# A minibinder against a PRC-barrel domain-containing protein

Target sequence: MEIQKLSENLISEINKCDAGFIVDVGVHKNGDFGDLIDIDFSNGRLMGHIALWSNGYVFYNLFDDTKSENWEIIEETHLDASALENSEIKMDLDILFSKIREYI

Starting binder, 79 residues: RSANAAKREAYDSPRSIAVPIDDAAEIDRGMRELRRRYGEDIVFELFEGEYPNATRYSVVFFNANGIEVEVTSYVRKPQ

In silico complex, binder last:
């Protein structure tokens, strides 16, 4: 799976939210689980993480950092994109971005 | 802890699990628990991410069913 291009598209979508997200990207090659791109983003309220794996797995989670003493989990999910078209990946990630817009 | 962890780790599909913690030392304890549960030769990797006010720790491993699992924790930085 070509995760570099997908990561660039996702970073663009994060920035399009125009919500003051600071984005930090980690690239990890040749690990025991394959290649990984981490996308970490936050704006003082939301904390988000997207993990893009070369085997086609995409993990994400989203937290609300404004809760008093503990992070509140807004959303956790995964998808297996190794056998899926890019349009199905986009639809599942549209759910993530819909949740983001709800909290910004 | 162990009952909820066993439920999460017995998944038959890939998962990312988010666990808030207050102390980075809990990451080391979590990795020791993985070795206790799945054997001393379990393969896992630790990935870190940085936020202005927190550090993300993600541990990735294969569970007993051979399914890739990520356990992600966020630790607030000292004020």
């Amino acid at each position: 799976m070509e995760i570099q291009k997908l990561s660039e598209n996702l970073i663009s979508e994060i920035n399009k939210c125009d919500a003051g997200f600071i984005v930090d990207v980690g690239v990890h090659k040749n690990g025991d689980f394959g290649d990984l791109i981490d996308i970490d983003f936050s704006n003082g309220r939301l904390m988000g993480h997207i993990a893009l794996w070369s085997n086609g797995y995409v993990f994400y989670n989203l937290f609300d950092d404004t809760k008093s003493e503990n992070w509140e989990i807004i959303e956790e999910t995964h998808l297996d994109a190794s056998a899926l078209e890019n349009s199905e990946i986009k639809m599942d990630l549209d759910i993530l971005f819909s949740k983001i817009r709800e909290y910004i | 802890r162990s009952a909820n962890a066993a439920k999460r780790e017995a998944y038959d599909s890939p998962r990312s699990i988010a666990v808030p913690i207050d102390d980075a030392a809990e990451i080391d304890r979590g990795m020791r628990e993985l070795r206790r549960r799945y054997g001393e030769d379990i393969v896992f990797e630790l990935f870190e991410g940085e936020y202005p006010n927190a550090t993300r720790y993600s541990v990735v491993f294969f569970n007993a069913n051979g399914i890739e699992v990520e356990v992600t924790s966020y630790v607030r930085k000292p004020q």

The target is a PRC-barrel domain-containing protein from the Rhizobium/Agrobacterium group. The site lies largely on its strands and includes an aromatic patch (Phe33, Trp53, Tyr57, Phe59), an acidic pair (Asp38, Asp40) and a second nonpolar patch (Met47, Phe63, Trp71). The binder meets these with four strands and their adjoining loops.

All structures and effects on binding are computed predictions, not measurements. Each variant carries replacements in the working design, the best binder up to that point.

## Around the aromatic patch and the acidic pair

For E45R with E68T, the predicted effect on binding is about neutral. Arg45 turns a like-charge approach to target Asp32 into a salt bridge, but gives up the hydrogen bond to that residue's backbone. Thr68 still bonds to target Asn55 and no longer to Trp53. Gains and losses may cancel, and the starting design stays.

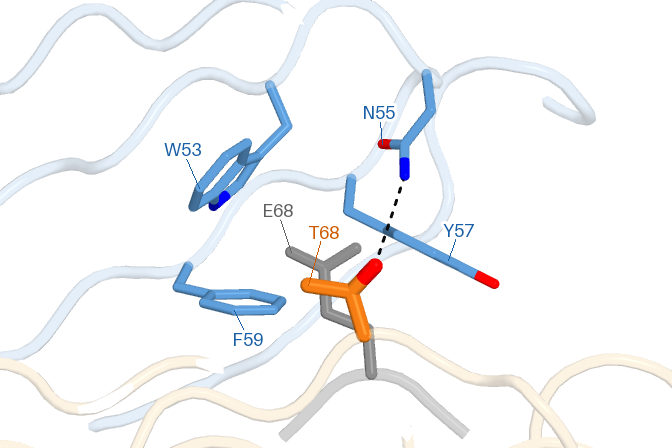
E68T beside target Trp53, Asn55, Tyr57 and Phe59, with the old side chain gray, the new one orange and target residues blue. Dashes in these pictures mark polar contacts in a single prediction; a bond that most other predictions lack is treated as absent in the text.

The E45H, Y51V and R56L variant is expected to bind much more weakly than the working design. It cannot be placed reliably on the target, so its contacts are unknown. A plausible cost is that leucine cannot reproduce the salt bridges from Arg56 to target Asp38 and Asp40, nor valine the hydrogen bond from Tyr51 to Asp40.

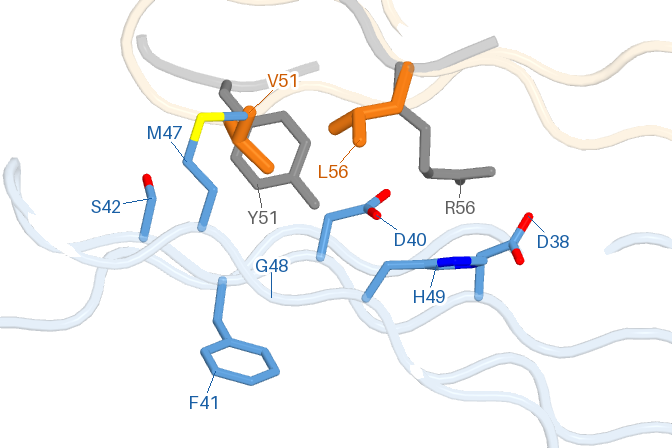
Y51V and R56L laid onto the earlier design's pose, near target Asp38, Asp40, Met47 and His49.

With S58D and E70M, the modelled binder engages the target far less readily. Met70 adds packing against target Ala51. However, where Ser58 only grazes target His49, Asp58 brings a negative charge close to target Asp38, and that repulsion may outweigh the packing.

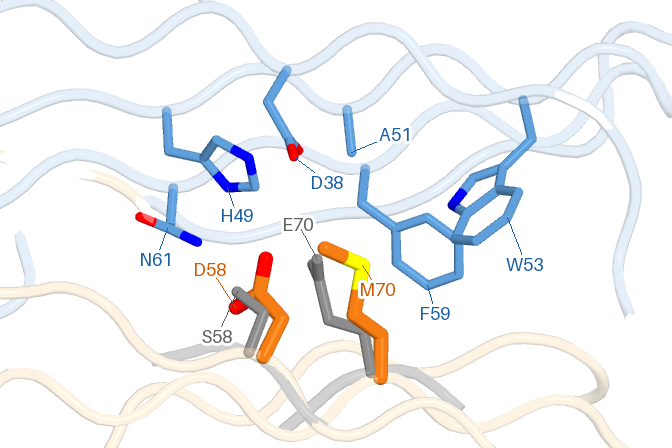
E70M and S58D near target Asp38, His49, Ala51 and Phe59.

Once I17P, A18E and E70R are introduced, the binder is predicted to hold the target much more loosely. No dependable arrangement emerges. Proline may disturb the binder's first strand, while glutamate puts a charge where Ala18 rests on nonpolar target Phe63 and Ile73.

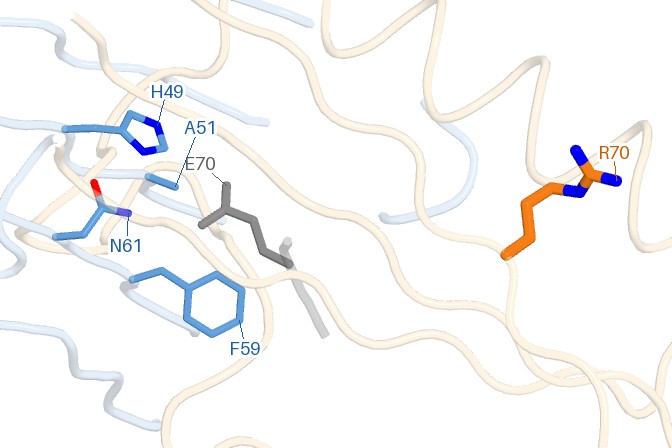
E70R superimposed on the earlier design's pose, near target His49, Ala51, Phe59 and Asn61.

Consider V60T with E68L, which leaves predicted binding about the same. Thr60 lies against target Phe33 and Trp53 as valine does. Leu68 exchanges hydrogen bonds to target Trp53 and Asn55 for contact with all four rings of the aromatic patch. The pair is not carried forward.

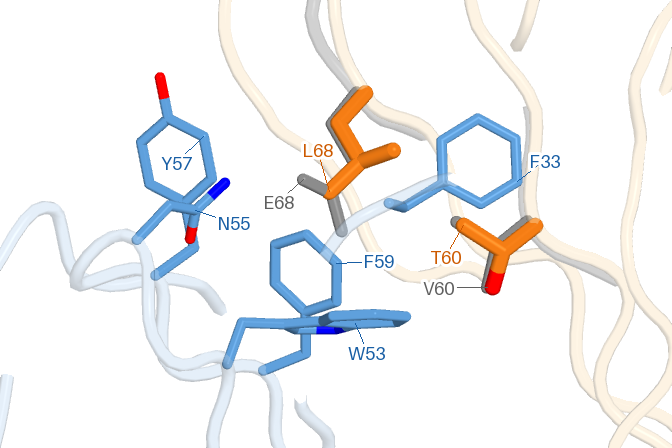
E68L and V60T against target Phe33, Trp53, Tyr57 and Phe59.

The variant with Y51Q, E70Y and T72D is computed to bind more weakly. Gln51 preserves tyrosine's hydrogen bonds but loses its packing on target Phe41 and Ser42. Tyr70 reaches target Trp53 and Asp72 bonds to target His49 and Asn61, so added contacts alone do not ensure a gain.

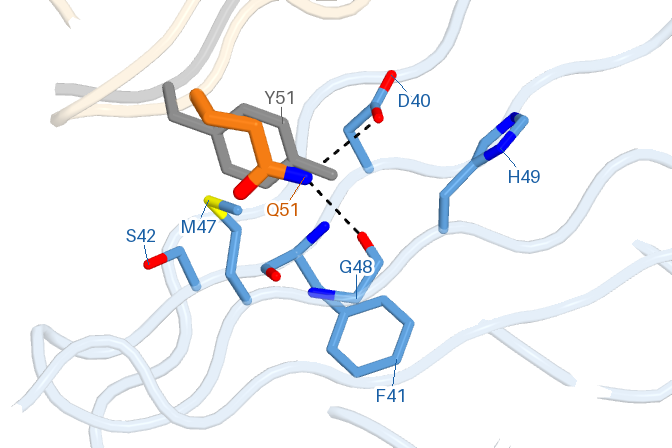
Y51Q beside target Asp40, Phe41, Ser42 and Met47.

For P20V with E68L, predicted binding moves upward. Val20 keeps proline's contact with target Trp71 and adds Phe63, while Leu68 again trades hydrogen bonds for a nonpolar fit among the four rings. Since E68L gives no net gain alongside V60T, Val20 may matter, but neither replacement is tested alone. This variant becomes the working design.

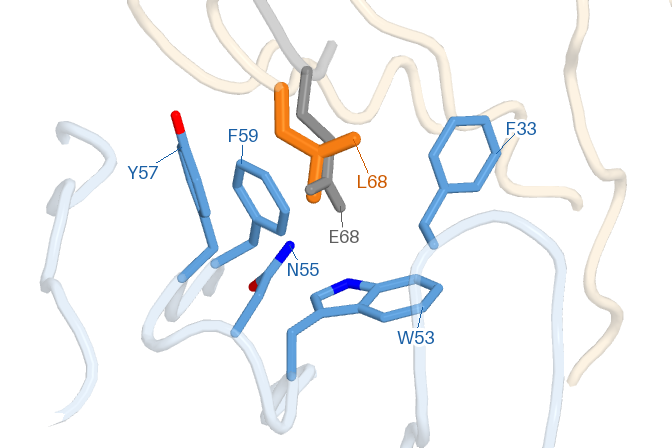
E68L among target Phe33, Trp53, Tyr57 and Phe59.

The R15L, F47M and E70R variant is expected to show much weaker binding than this new working design. Met47 touches the same target residues as phenylalanine (His28, Leu36, Trp53), and Arg70 retains a hydrogen bond to target His49. The cost may lie in losing a rigid ring, or in contacts lost elsewhere, including that between Val20 and target Phe63.

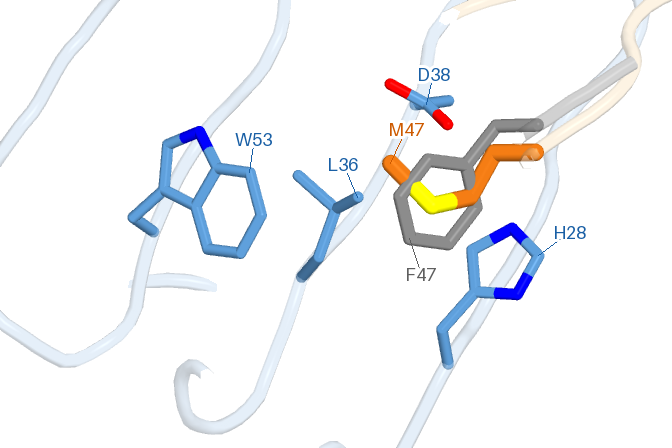
F47M beside target His28, Leu36 and Trp53.

With L68R and E70N, the binder is predicted to engage the target less readily. Arg68 bonds to the backbone of target Phe33 but leaves Trp53, and Asn70 lacks glutamate's bond to target His49. A charged group probably suits the aromatic patch less well than leucine.

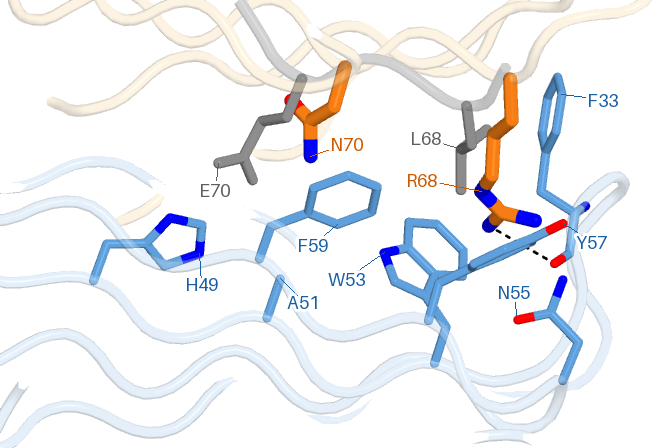
L68R and E70N near target Phe33, His49, Trp53 and Phe59.

## The binder's loops and neighboring strands

Once S16N, E45Y and R76H are in place, the modelled binding is looser. Asn16 adds a bond to the backbone of target Tyr60, Tyr45 loses glutamate's contact with target Gly31, and position 76 shifts from target Ser68 to Trp71. These mixed changes offer no clear cause.

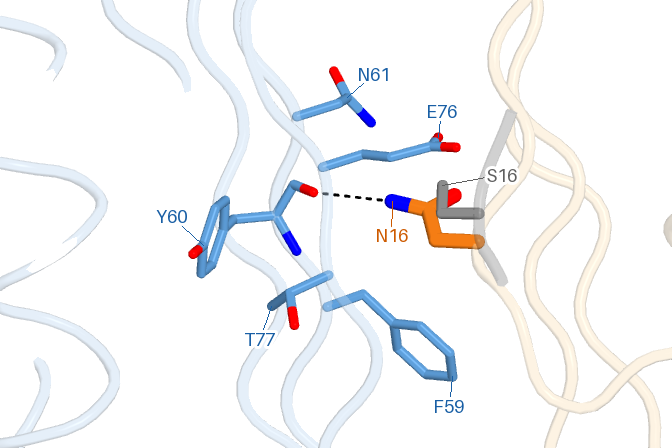
S16N beside target Phe59, Tyr60 and Asn61.

Consider P14N, Y51L and P52I, which together help predicted binding. Leu51 gives up tyrosine's hydrogen bonds but still lies against target Asp40, Ser42 and Met47. Whereas Pro52 only brushes target Ser42, Ile52 contacts target Ile22, Ser42, Asn43 and Gly44, and its backbone bonds to Ser42. Replacing proline frees a backbone NH, which may help seat the loop. Position 14 remains marginal. All three replacements enter the working design.

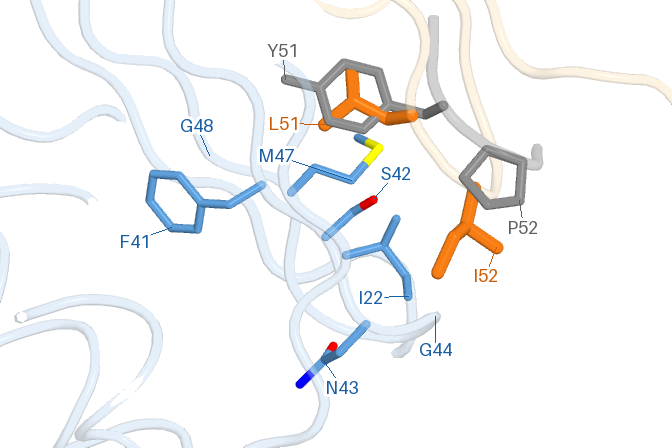
Y51L and P52I near target Ile22, Ser42, Asn43, Gly44 and Met47.

The variant with L68I, T72I and Y74F is computed to bind far more weakly. Its placement is uncertain, so any explanation is tentative. Phenylalanine lacks the hydroxyl with which Tyr74 bonds to target Asn61, and isoleucine, branching nearer the backbone, may fit the aromatic patch less well than Leu68.

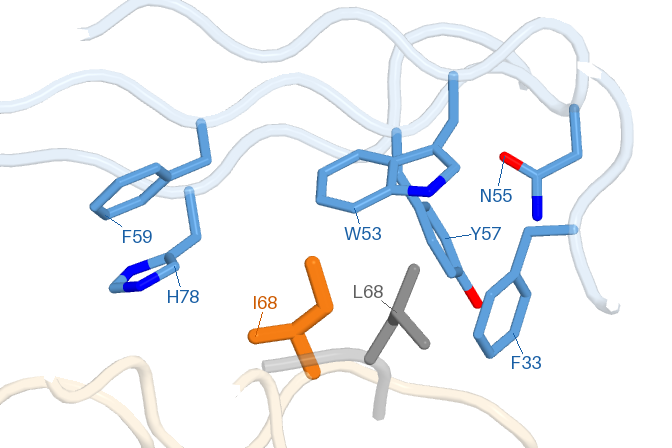
L68I with target Phe33, Trp53, Tyr57 and Phe59.

For L51Y with F62I, predicted binding moves sharply downward. Tyr51 recovers its hydrogen bonds to target Asp40 and Gly48, and Ile62 still touches target Phe33, so the contacts do not explain the drop. Ring-to-ring packing at binder position 62 may matter, or tyrosine may suit the altered loop poorly.

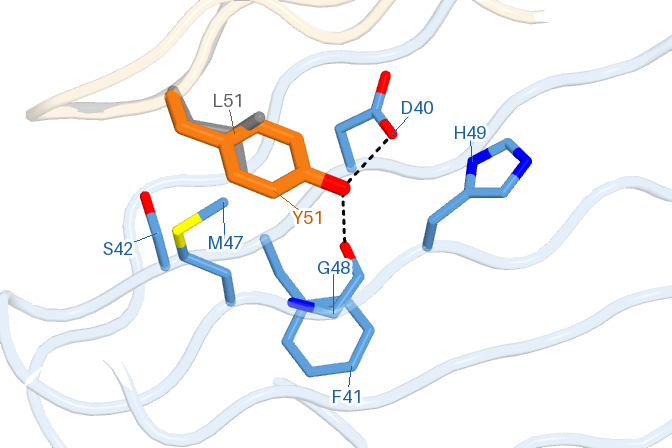
L51Y beside target Asp40, Ser42, Met47 and Gly48.

The R15N, E45N and F62D variant is expected to bind more weakly than the working design. Asn45 removes a like charge near target Asp32 and hydrogen-bonds to it, while position 15 stays peripheral. Asp62, however, sets a carboxylate against target Phe33 in place of a ring, probably a poor exchange.

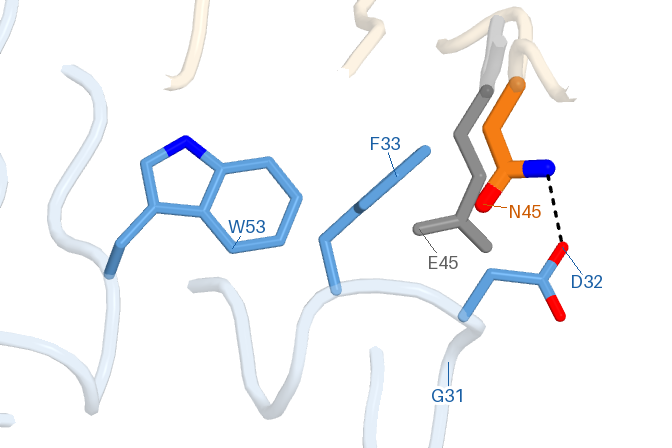
E45N near target Gly31, Asp32 and Phe33.

## The rim and the fourth strand

With E50D and V75T, the modelled binder engages the target less readily. Either acid at position 50 only skims target Asp24 and Asp40. Thr75 grazes target Trp71, where valine has no steady contact. Such faint interactions leave the decline unexplained.

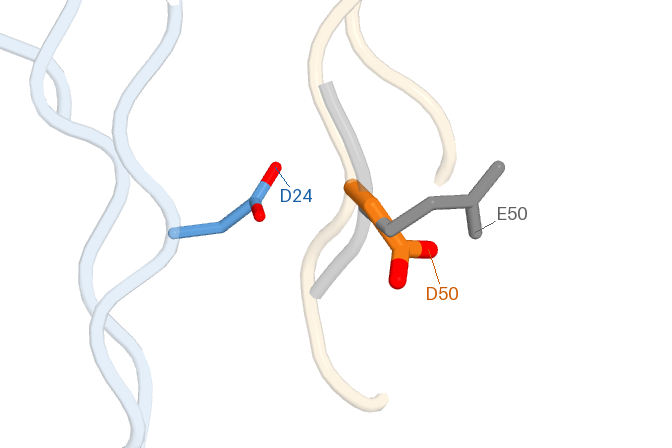
E50D near target Asp24.

Once S13G and V43P are introduced, the binder is predicted to hold the target more loosely. Position 13 makes no lasting contact either way. Pro43 loses valine's packing on target Asp32, and nearby Glu45 loses target Gly31, suggesting a shift at this edge.

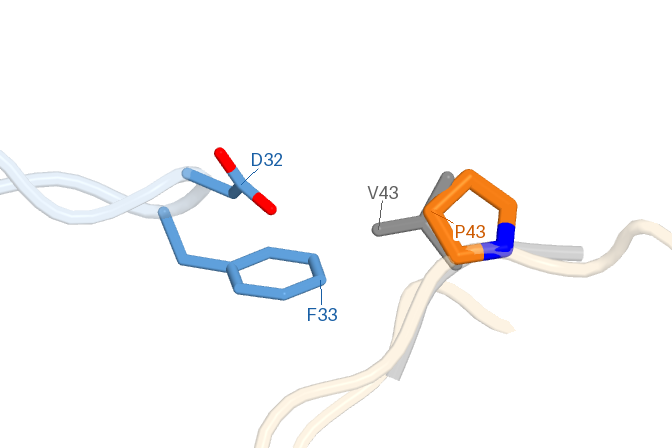
V43P beside target Asp32 and Phe33.

Consider I52V, L68V and E70Q, which greatly hurt predicted binding. The complex has no trustworthy geometry. The shorter valines may fail to reach surfaces that Ile52 and Leu68 cover, around target Ile22 and in the aromatic patch respectively.

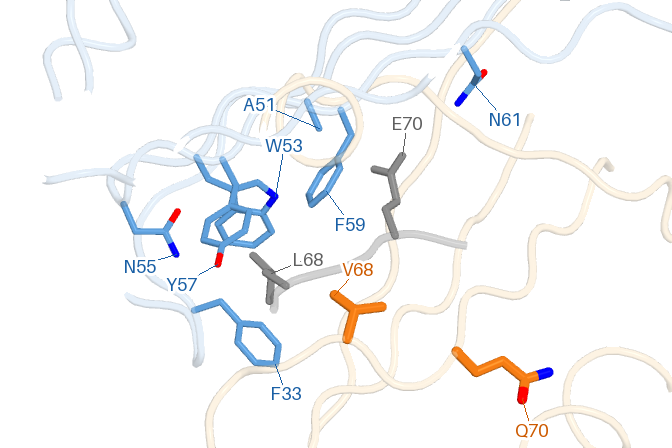
L68V and E70Q laid onto the earlier design's pose, near target Phe33, Trp53, Tyr57 and Phe59.

The variant with I17V and V75T is computed to bind more weakly. Val17, like isoleucine, scarcely meets target Glu76, and Thr75 again brushes target Trp71. Both variants containing V75T decline, which casts suspicion on it, although the contacts supply no reason.

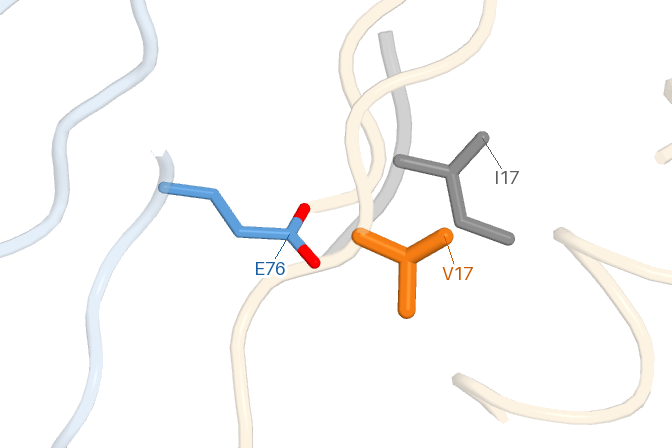
I17V near target Glu76.

## What the site asks of a binder

The best design carries P14N, P20V, Y51L, P52I and E68L. It is predicted to bind far better than the starting design, and its interface is modelled with confidence.

Final sequence: RSANAAKREAYDSNRSIAVVIDDAAEIDRGMRELRRRYGEDIVFELFEGELINATRYSVVFFNANGILVEVTSYVRKPQ

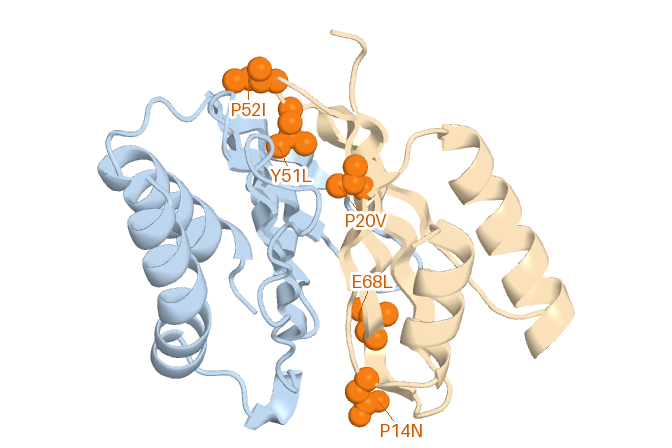
The final complex, with the target pale blue, the binder pale orange and side chains that differ from the start as orange spheres.

The predictions favor nonpolar side chains of suitable reach: Leu68 in the aromatic patch, Val20 against target Phe63 and Trp71, and Leu51 with Ile52 around target Ser42. These gains arrive in combinations, so individual credit remains uncertain.

They also favor keeping the binder's rings, with Phe47 on target His28, Leu36 and Trp53, Phe62 on target Phe33, and Tyr74 packing in the second nonpolar patch while bonding to target Asn61. Small Ala18 fits against target Phe63, and Arg56 supplies the positive charge for the acidic pair. Every variant that replaces binder Glu70 fares worse despite its closeness to target Asp38, although each also carries other changes.

On the same evidence, the predictions disfavor a new acid beside target Asp38, charges on the nonpolar contacts at binder positions 18 and 62, shorter side chains at 52 and 68, and exchanging Leu68 for arginine or isoleucine.